Biochemist: The target is the KH type-2 domain of the GTPase Era from Clostridium kluyveri.

Target sequence: LSKEVPHGIAVDILSMKKNSKGLYNIEATILCEKESHKGIIIGKKGAMLKKISTYAREDIEKFLDSKVYLEVWVKVKK

Starting minibinder: MTREERMAEARRRVRAFARGLEARRRRHPGLLSDEQFRQVKALKLAIRGYLVLVLLGLSDRDDFDELFREVRQ

The predicted pose of the binder on its target:
């Protein structure tokens, strides 16, 4: 049995700002095509989105060589 | 799916996403500087890459490093 794996997912970077203390504040939105995809991405009690956000934040910290506060939202494309 | 099949699918999806970002940049070259585009691309790929890996059941950090090595060169 195949399970539906979301396709057509976009990522928008809403803002990326470095404050006076050297911390990056990044807001991003994952845009998916269906409400069912949104549920899959968020996962039970938000666990999947938290995992995705944590791994992405750690990678972004290495790329920018800086501490990062990352907020990730999930929205359905309209 | 085996791990190798999942990795192959992840590569296909991430490569397609990356190509889409580059194509969009070529159509709209005045929106971002080269440095801004590189940073935005890296951020989008990090989020998209981990999303794809987790959705395919691959959540090891080494899987991410393997997948994105060529994109981060």
């Amino acid at each position: 049995l195949s399970k539906e794996v979301p396709h057509g997912i976009a990522v928008d970077i809403l803002s990326m700002k470095k404050n006076s203390k050297g911390l990056y504040n990044i807001e991003a939105t994952i845009l998916c095509e269906k409400e069912s995809h949104k549920g899959i991405i968020i996962g039970k009690k938000g666990a999947m989105l938290k995992k995705i956000s944590t791994y992405a934040r750690e990678d972004i910290e290495k790329f920018l060589d800086s501490k990062v506060y990352l907020e990730v939202w999930v929205k359905v494309k309209k | 799916m085996t791990r190798e099949e999942r990795m192959a699918e992840a590569r296909r999806r991430v490569r397609a996403f990356a190509r889409g970002l580059e194509a969009r940049r070529r159509r709209h070259p005045g929106l971002l500087s080269d440095e801004q585009f590189r940073q935005v691309k890296a951020l989008k790929l990090a989020i998209r890459g981990y999303l794809v890996l987790v959705l395919l059941g691959l959540s090891d950090r080494d899987d991410f490093d393997e997948l994105f090595r060529e994109v981060r060169q």

Structural biologist: Every verdict on binding comes from predicted structures, so structures and outcomes alike are computed, not measured.

Biochemist: What does I47T do in the binder's second helix?

Structural biologist: It ranks lower than the start. Isoleucine rests on the target's strand residues V11 and I30, a greasy surface that probably suits the smaller, polar threonine poorly. The edited binder cannot be placed reliably, so its contacts are unknown.

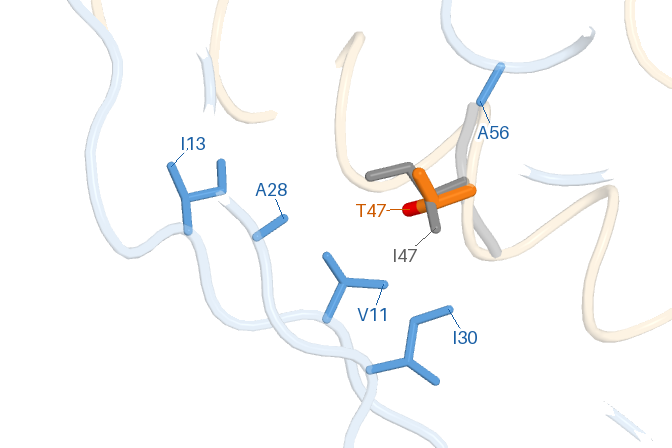
I47T near target V11 and I30, with the old side chain gray, the new one orange and target residues blue. Throughout, dashed lines are the polar contacts of just the one model drawn; only those that persist from model to model count as bonds in the text.

Biochemist: And K44A, in the same helix?

Structural biologist: That is a predicted loss. Lysine lies along target V11, D12 and I13 and hydrogen-bonds to the V11 backbone. Alanine presumably covers less of that strand, though this design's placement is also uncertain.

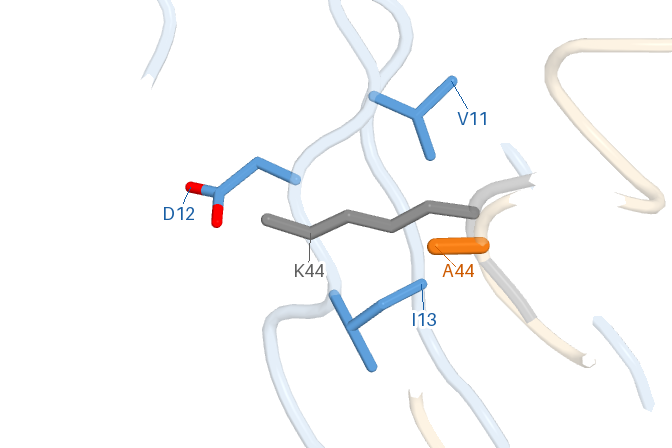
K44A beside target V11, D12 and I13.

Biochemist: How about I47Y?

Structural biologist: It ranks level with the start, which remains the current lead. Tyrosine keeps target V11 and I30, reaches I52, A56, L70 and V72, and hydrogen-bonds to S53. Losses elsewhere, including binder K44's hydrogen bond, may offset that reach.

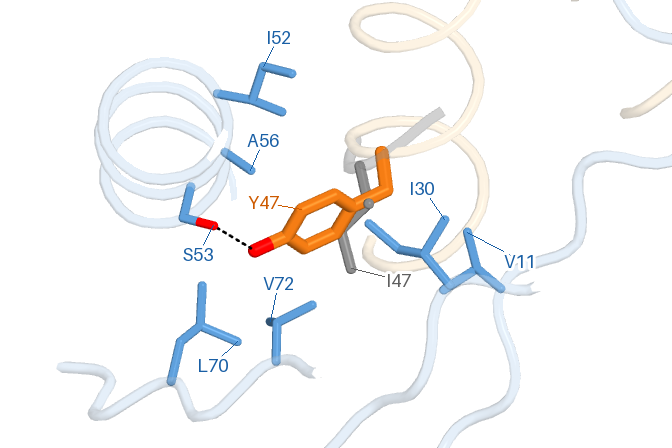
I47Y among target V11, I30, I52, S53, A56, L70 and V72.

Biochemist: What happens with F64Y, in the third helix?

Structural biologist: It is predicted to be harmless, with no advantage. Either ring lies against target D59, and tyrosine adds a hydrogen bond to it, perhaps only replacing one with water.

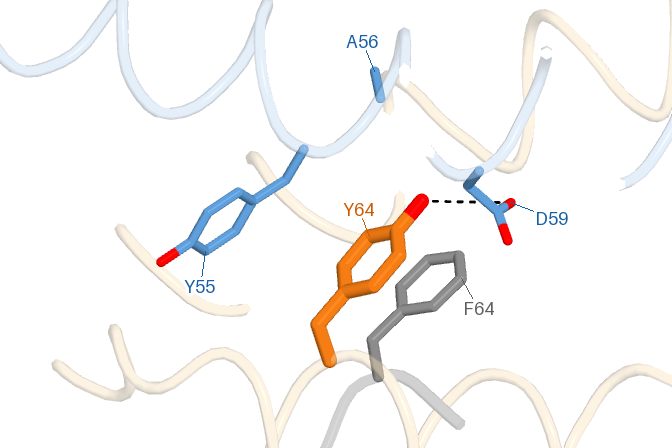
F64Y near target Y55, A56 and D59.

Biochemist: And R48K, back in the second helix?

Structural biologist: This design ranks far higher and becomes the current lead. Arginine leans on target loop residue I9, whereas lysine hydrogen-bonds to its backbone. Binder R13 also gains a bond to the backbone of target P6, although binder K44 loses its own. The shorter positive side chain may fit this loop better.

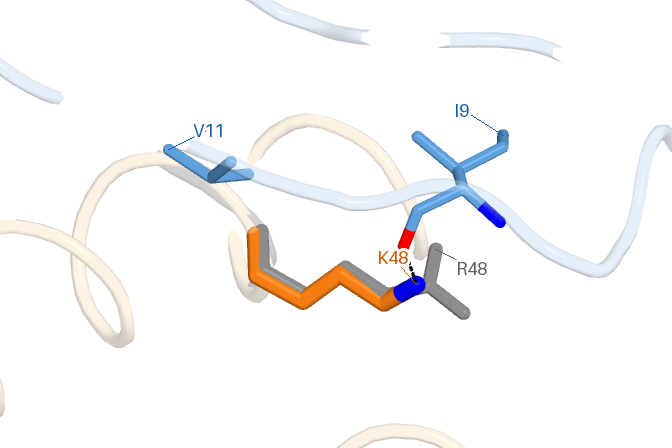
R48K beside target I9 and V11.

Biochemist: What about A46E, two residues earlier?

Structural biologist: It is predicted to diminish binding. Glutamate keeps alanine's contact with target I60 but brings a negative charge close to target D59, which probably repels it.

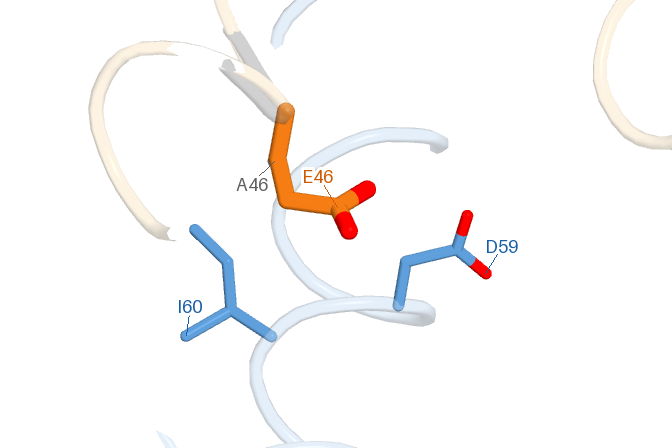
A46E next to target D59 and I60.

Biochemist: How does L51F fare, further along that helix?

Structural biologist: The design is far less likely to bind, by the model. Leucine nestles among target I9, I30, I41 and I52. Phenylalanine loses I30, and neighbouring binder residues shed contacts too, suggesting that the rigid ring fits this hydrophobic pocket badly.

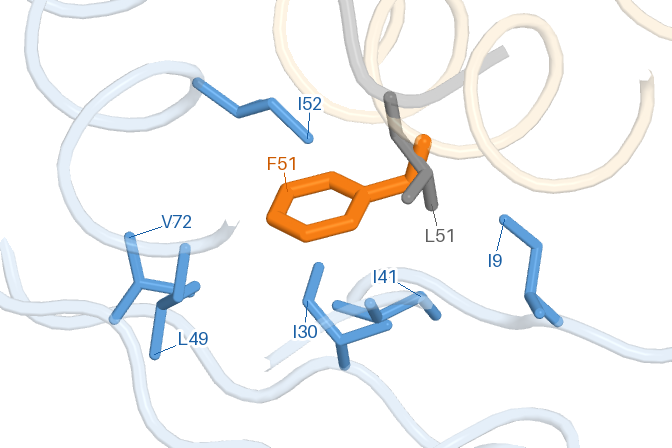
L51F among target I9, I30, I41 and I52.

Biochemist: What does F68M do in the third helix?

Structural biologist: It gives a predicted gain and joins R48K in the current lead. Both side chains only graze target D59, so direct contacts don't explain it. Contacts shift elsewhere, with binder V40 reaching target I13 and binder R13 losing its bond to target P6.

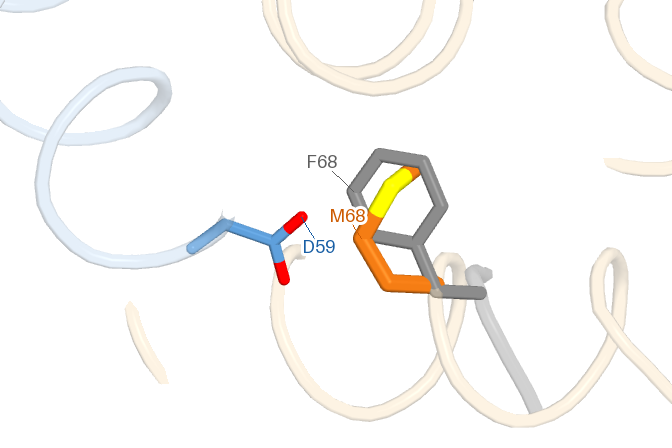
F68M near target D59.

Biochemist: And I47T on this background?

Structural biologist: It ranks far lower. Threonine still touches target V11 and I30, but it probably fills the space less well while burying a hydroxyl. Tyrosine, tolerated earlier, offered a large ring and found a hydrogen-bond partner.

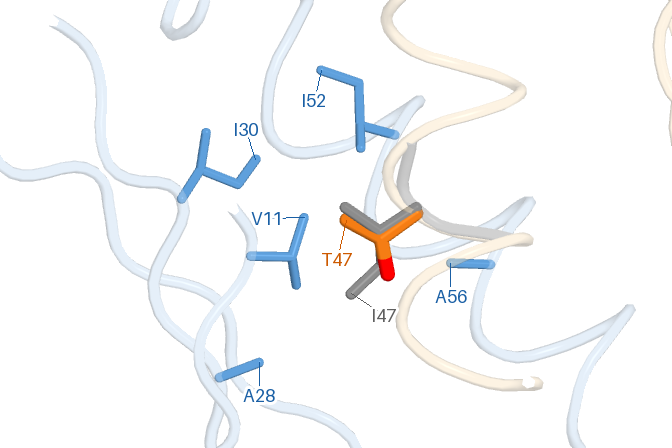
I47T amid target V11, A28, I30, I52 and A56.

Biochemist: What about M68Y?

Structural biologist: That is a large predicted loss. Tyrosine merely brushes target D59, as methionine does, while binder V40 and F64 lose target I13 and Y55, respectively. Methionine outranks both aromatics here, perhaps through flexibility, but the contacts leave the cause unclear.

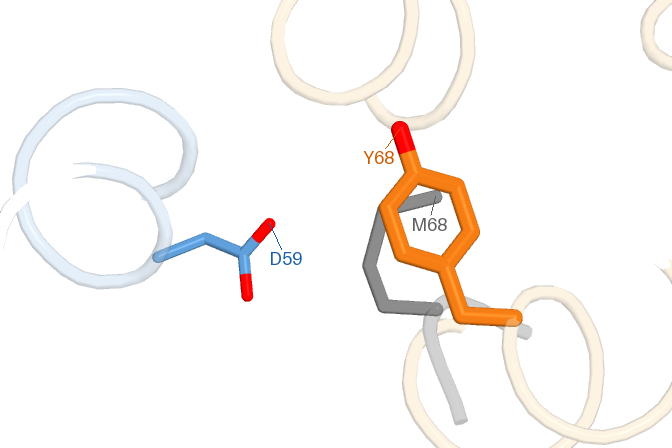
M68Y near target D59.

Biochemist: And R72P, in the binder's tail?

Structural biologist: It is predicted to be very harmful. Arginine forms a salt bridge with target D59 and lies against F63, both on a helix. Proline, short and uncharged, keeps no lasting contact with the target.

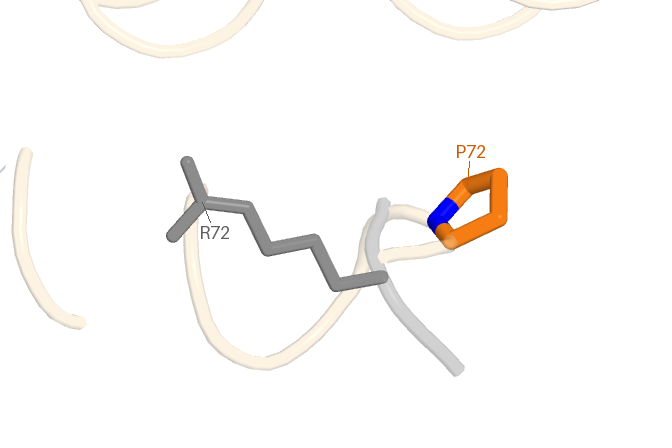
R72P, with the old binder laid onto the new pose and no target residue close enough to draw.

Biochemist: How does R61Q do, in the third helix?

Structural biologist: It ranks lower. Glutamine still touches target Y55 but gives up arginine's salt bridge to target E58. That pairing seems to outweigh any repulsion between arginine and nearby target K62.

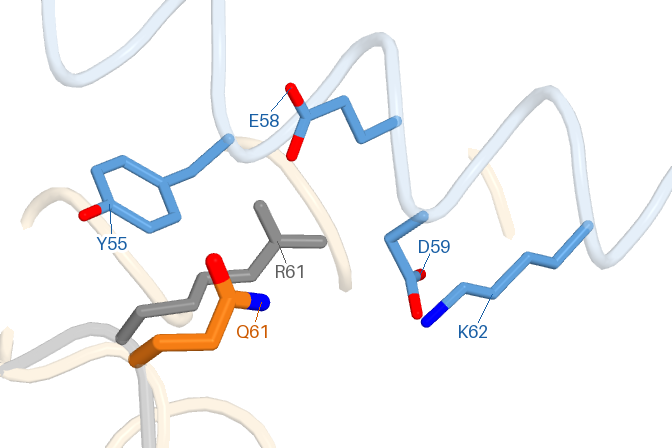
R61Q near target Y55, E58, D59 and K62.

Biochemist: What about R72N?

Structural biologist: It is predicted to diminish binding sharply. Asparagine also loses target D59 and F63. With two such different replacements faring alike, the missing arginine is a likelier cause than proline's backbone constraints.

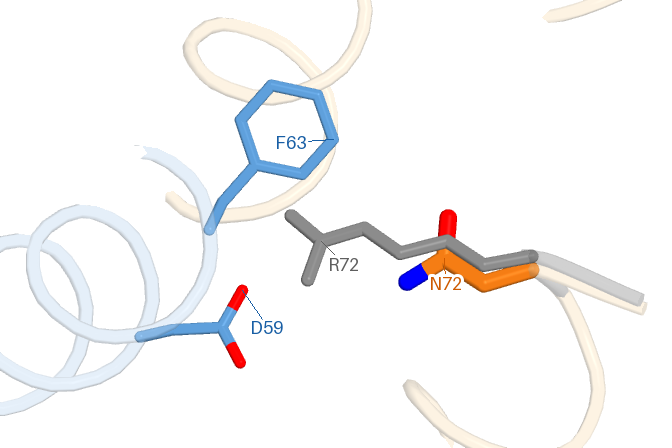
R72N with target D59 and F63.

Biochemist: And K44E?

Structural biologist: By the model, this design is much less likely to bind. Glutamate retains lysine's contacts with target V11 and I13 but sits close to target D12, so charge repulsion is the probable cost.

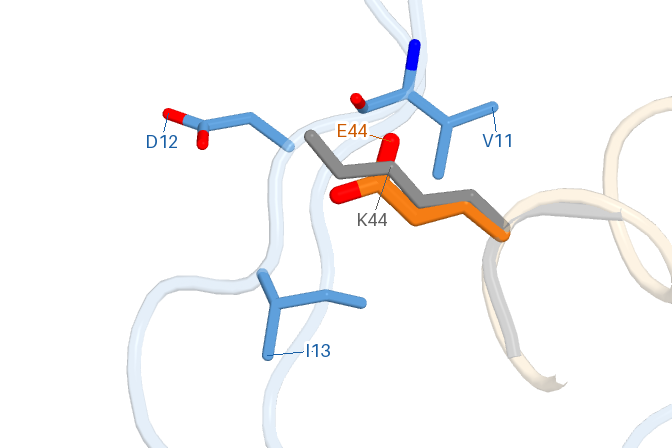
K44E beside target V11, D12 and I13.

Biochemist: What does Y50P do in the second helix?

Structural biologist: It is predicted to boost binding and enters the current lead. Tyrosine touches target K51, I52 and Y55, and proline keeps the latter two. Binder Q39 and L43 now reach target F63, while some other contacts lapse. Proline usually strains a helix, but here it may let the helix settle differently against the target.

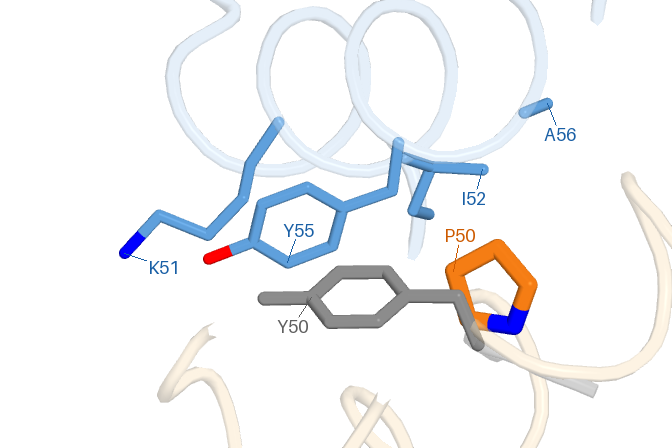
Y50P against target K51, I52, Y55 and A56.

Biochemist: How about L56Y, near that helix's end?

Structural biologist: The ranking hardly moves, so leucine stays. It has no persistent target contact, whereas tyrosine reaches target S2 and V5, and binder R13 gains hydrogen bonds to target P6 and H7. These additions may be too peripheral to matter.

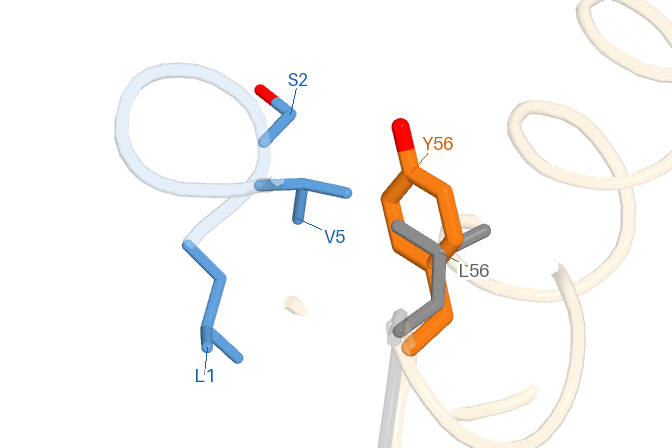
L56Y near target L1, S2 and V5.

Biochemist: And R38F, toward its other end?

Structural biologist: It is predicted to be neutral and is not kept. Arginine skims target F63, while phenylalanine sits against it, but this aromatic pairing apparently adds little.

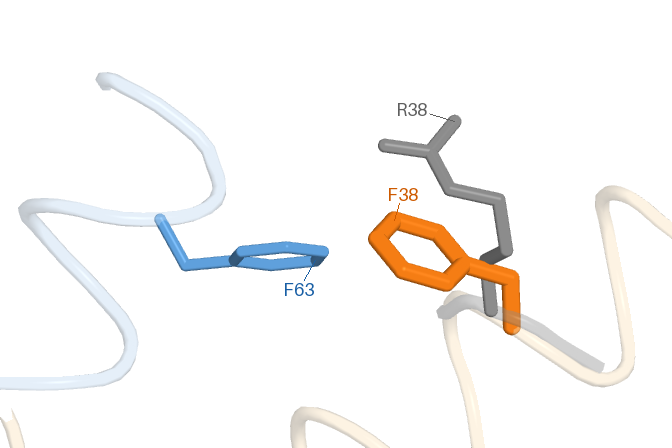
R38F beside target F63.

Biochemist: Which design is best overall?

Structural biologist: The one carrying R48K+Y50P+F68M, which ranks far higher than the start.

Its sequence: MTREERMAEARRRVRAFARGLEARRRRHPGLLSDEQFRQVKALKLAIKGPLVLVLLGLSDRDDFDELMREVRQ

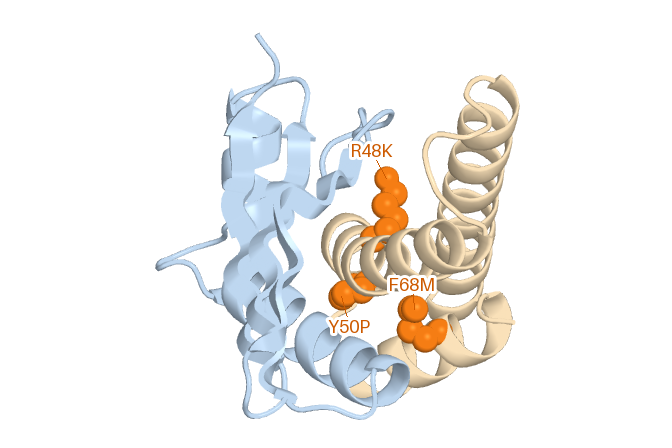
The final complex, with the target pale blue, the binder pale orange and the side chains of R48K+Y50P+F68M as orange spheres.

Biochemist: What does this target want from a binder?

Structural biologist: The predictions favor a hydrophobic face on the binder's second helix, with L43, I47, L51 and V54 covering the target's nonpolar strand and helix residues. Binder position 47 accepts isoleucine or tyrosine, 51 prefers leucine to phenylalanine, and 50 prefers proline to tyrosine, at least in this setting.

Around that face, they favor positive binder side chains: K44 along the target strand bearing D12, K48 at the backbone of target I9, R61 at target E58 and R72 at target D59. They also prefer methionine to an aromatic ring at binder position 68.

They argue against glutamate at binder positions 44 and 46, near the target's aspartates, against alanine at 44 or threonine at 47, and against giving up either arginine salt bridge.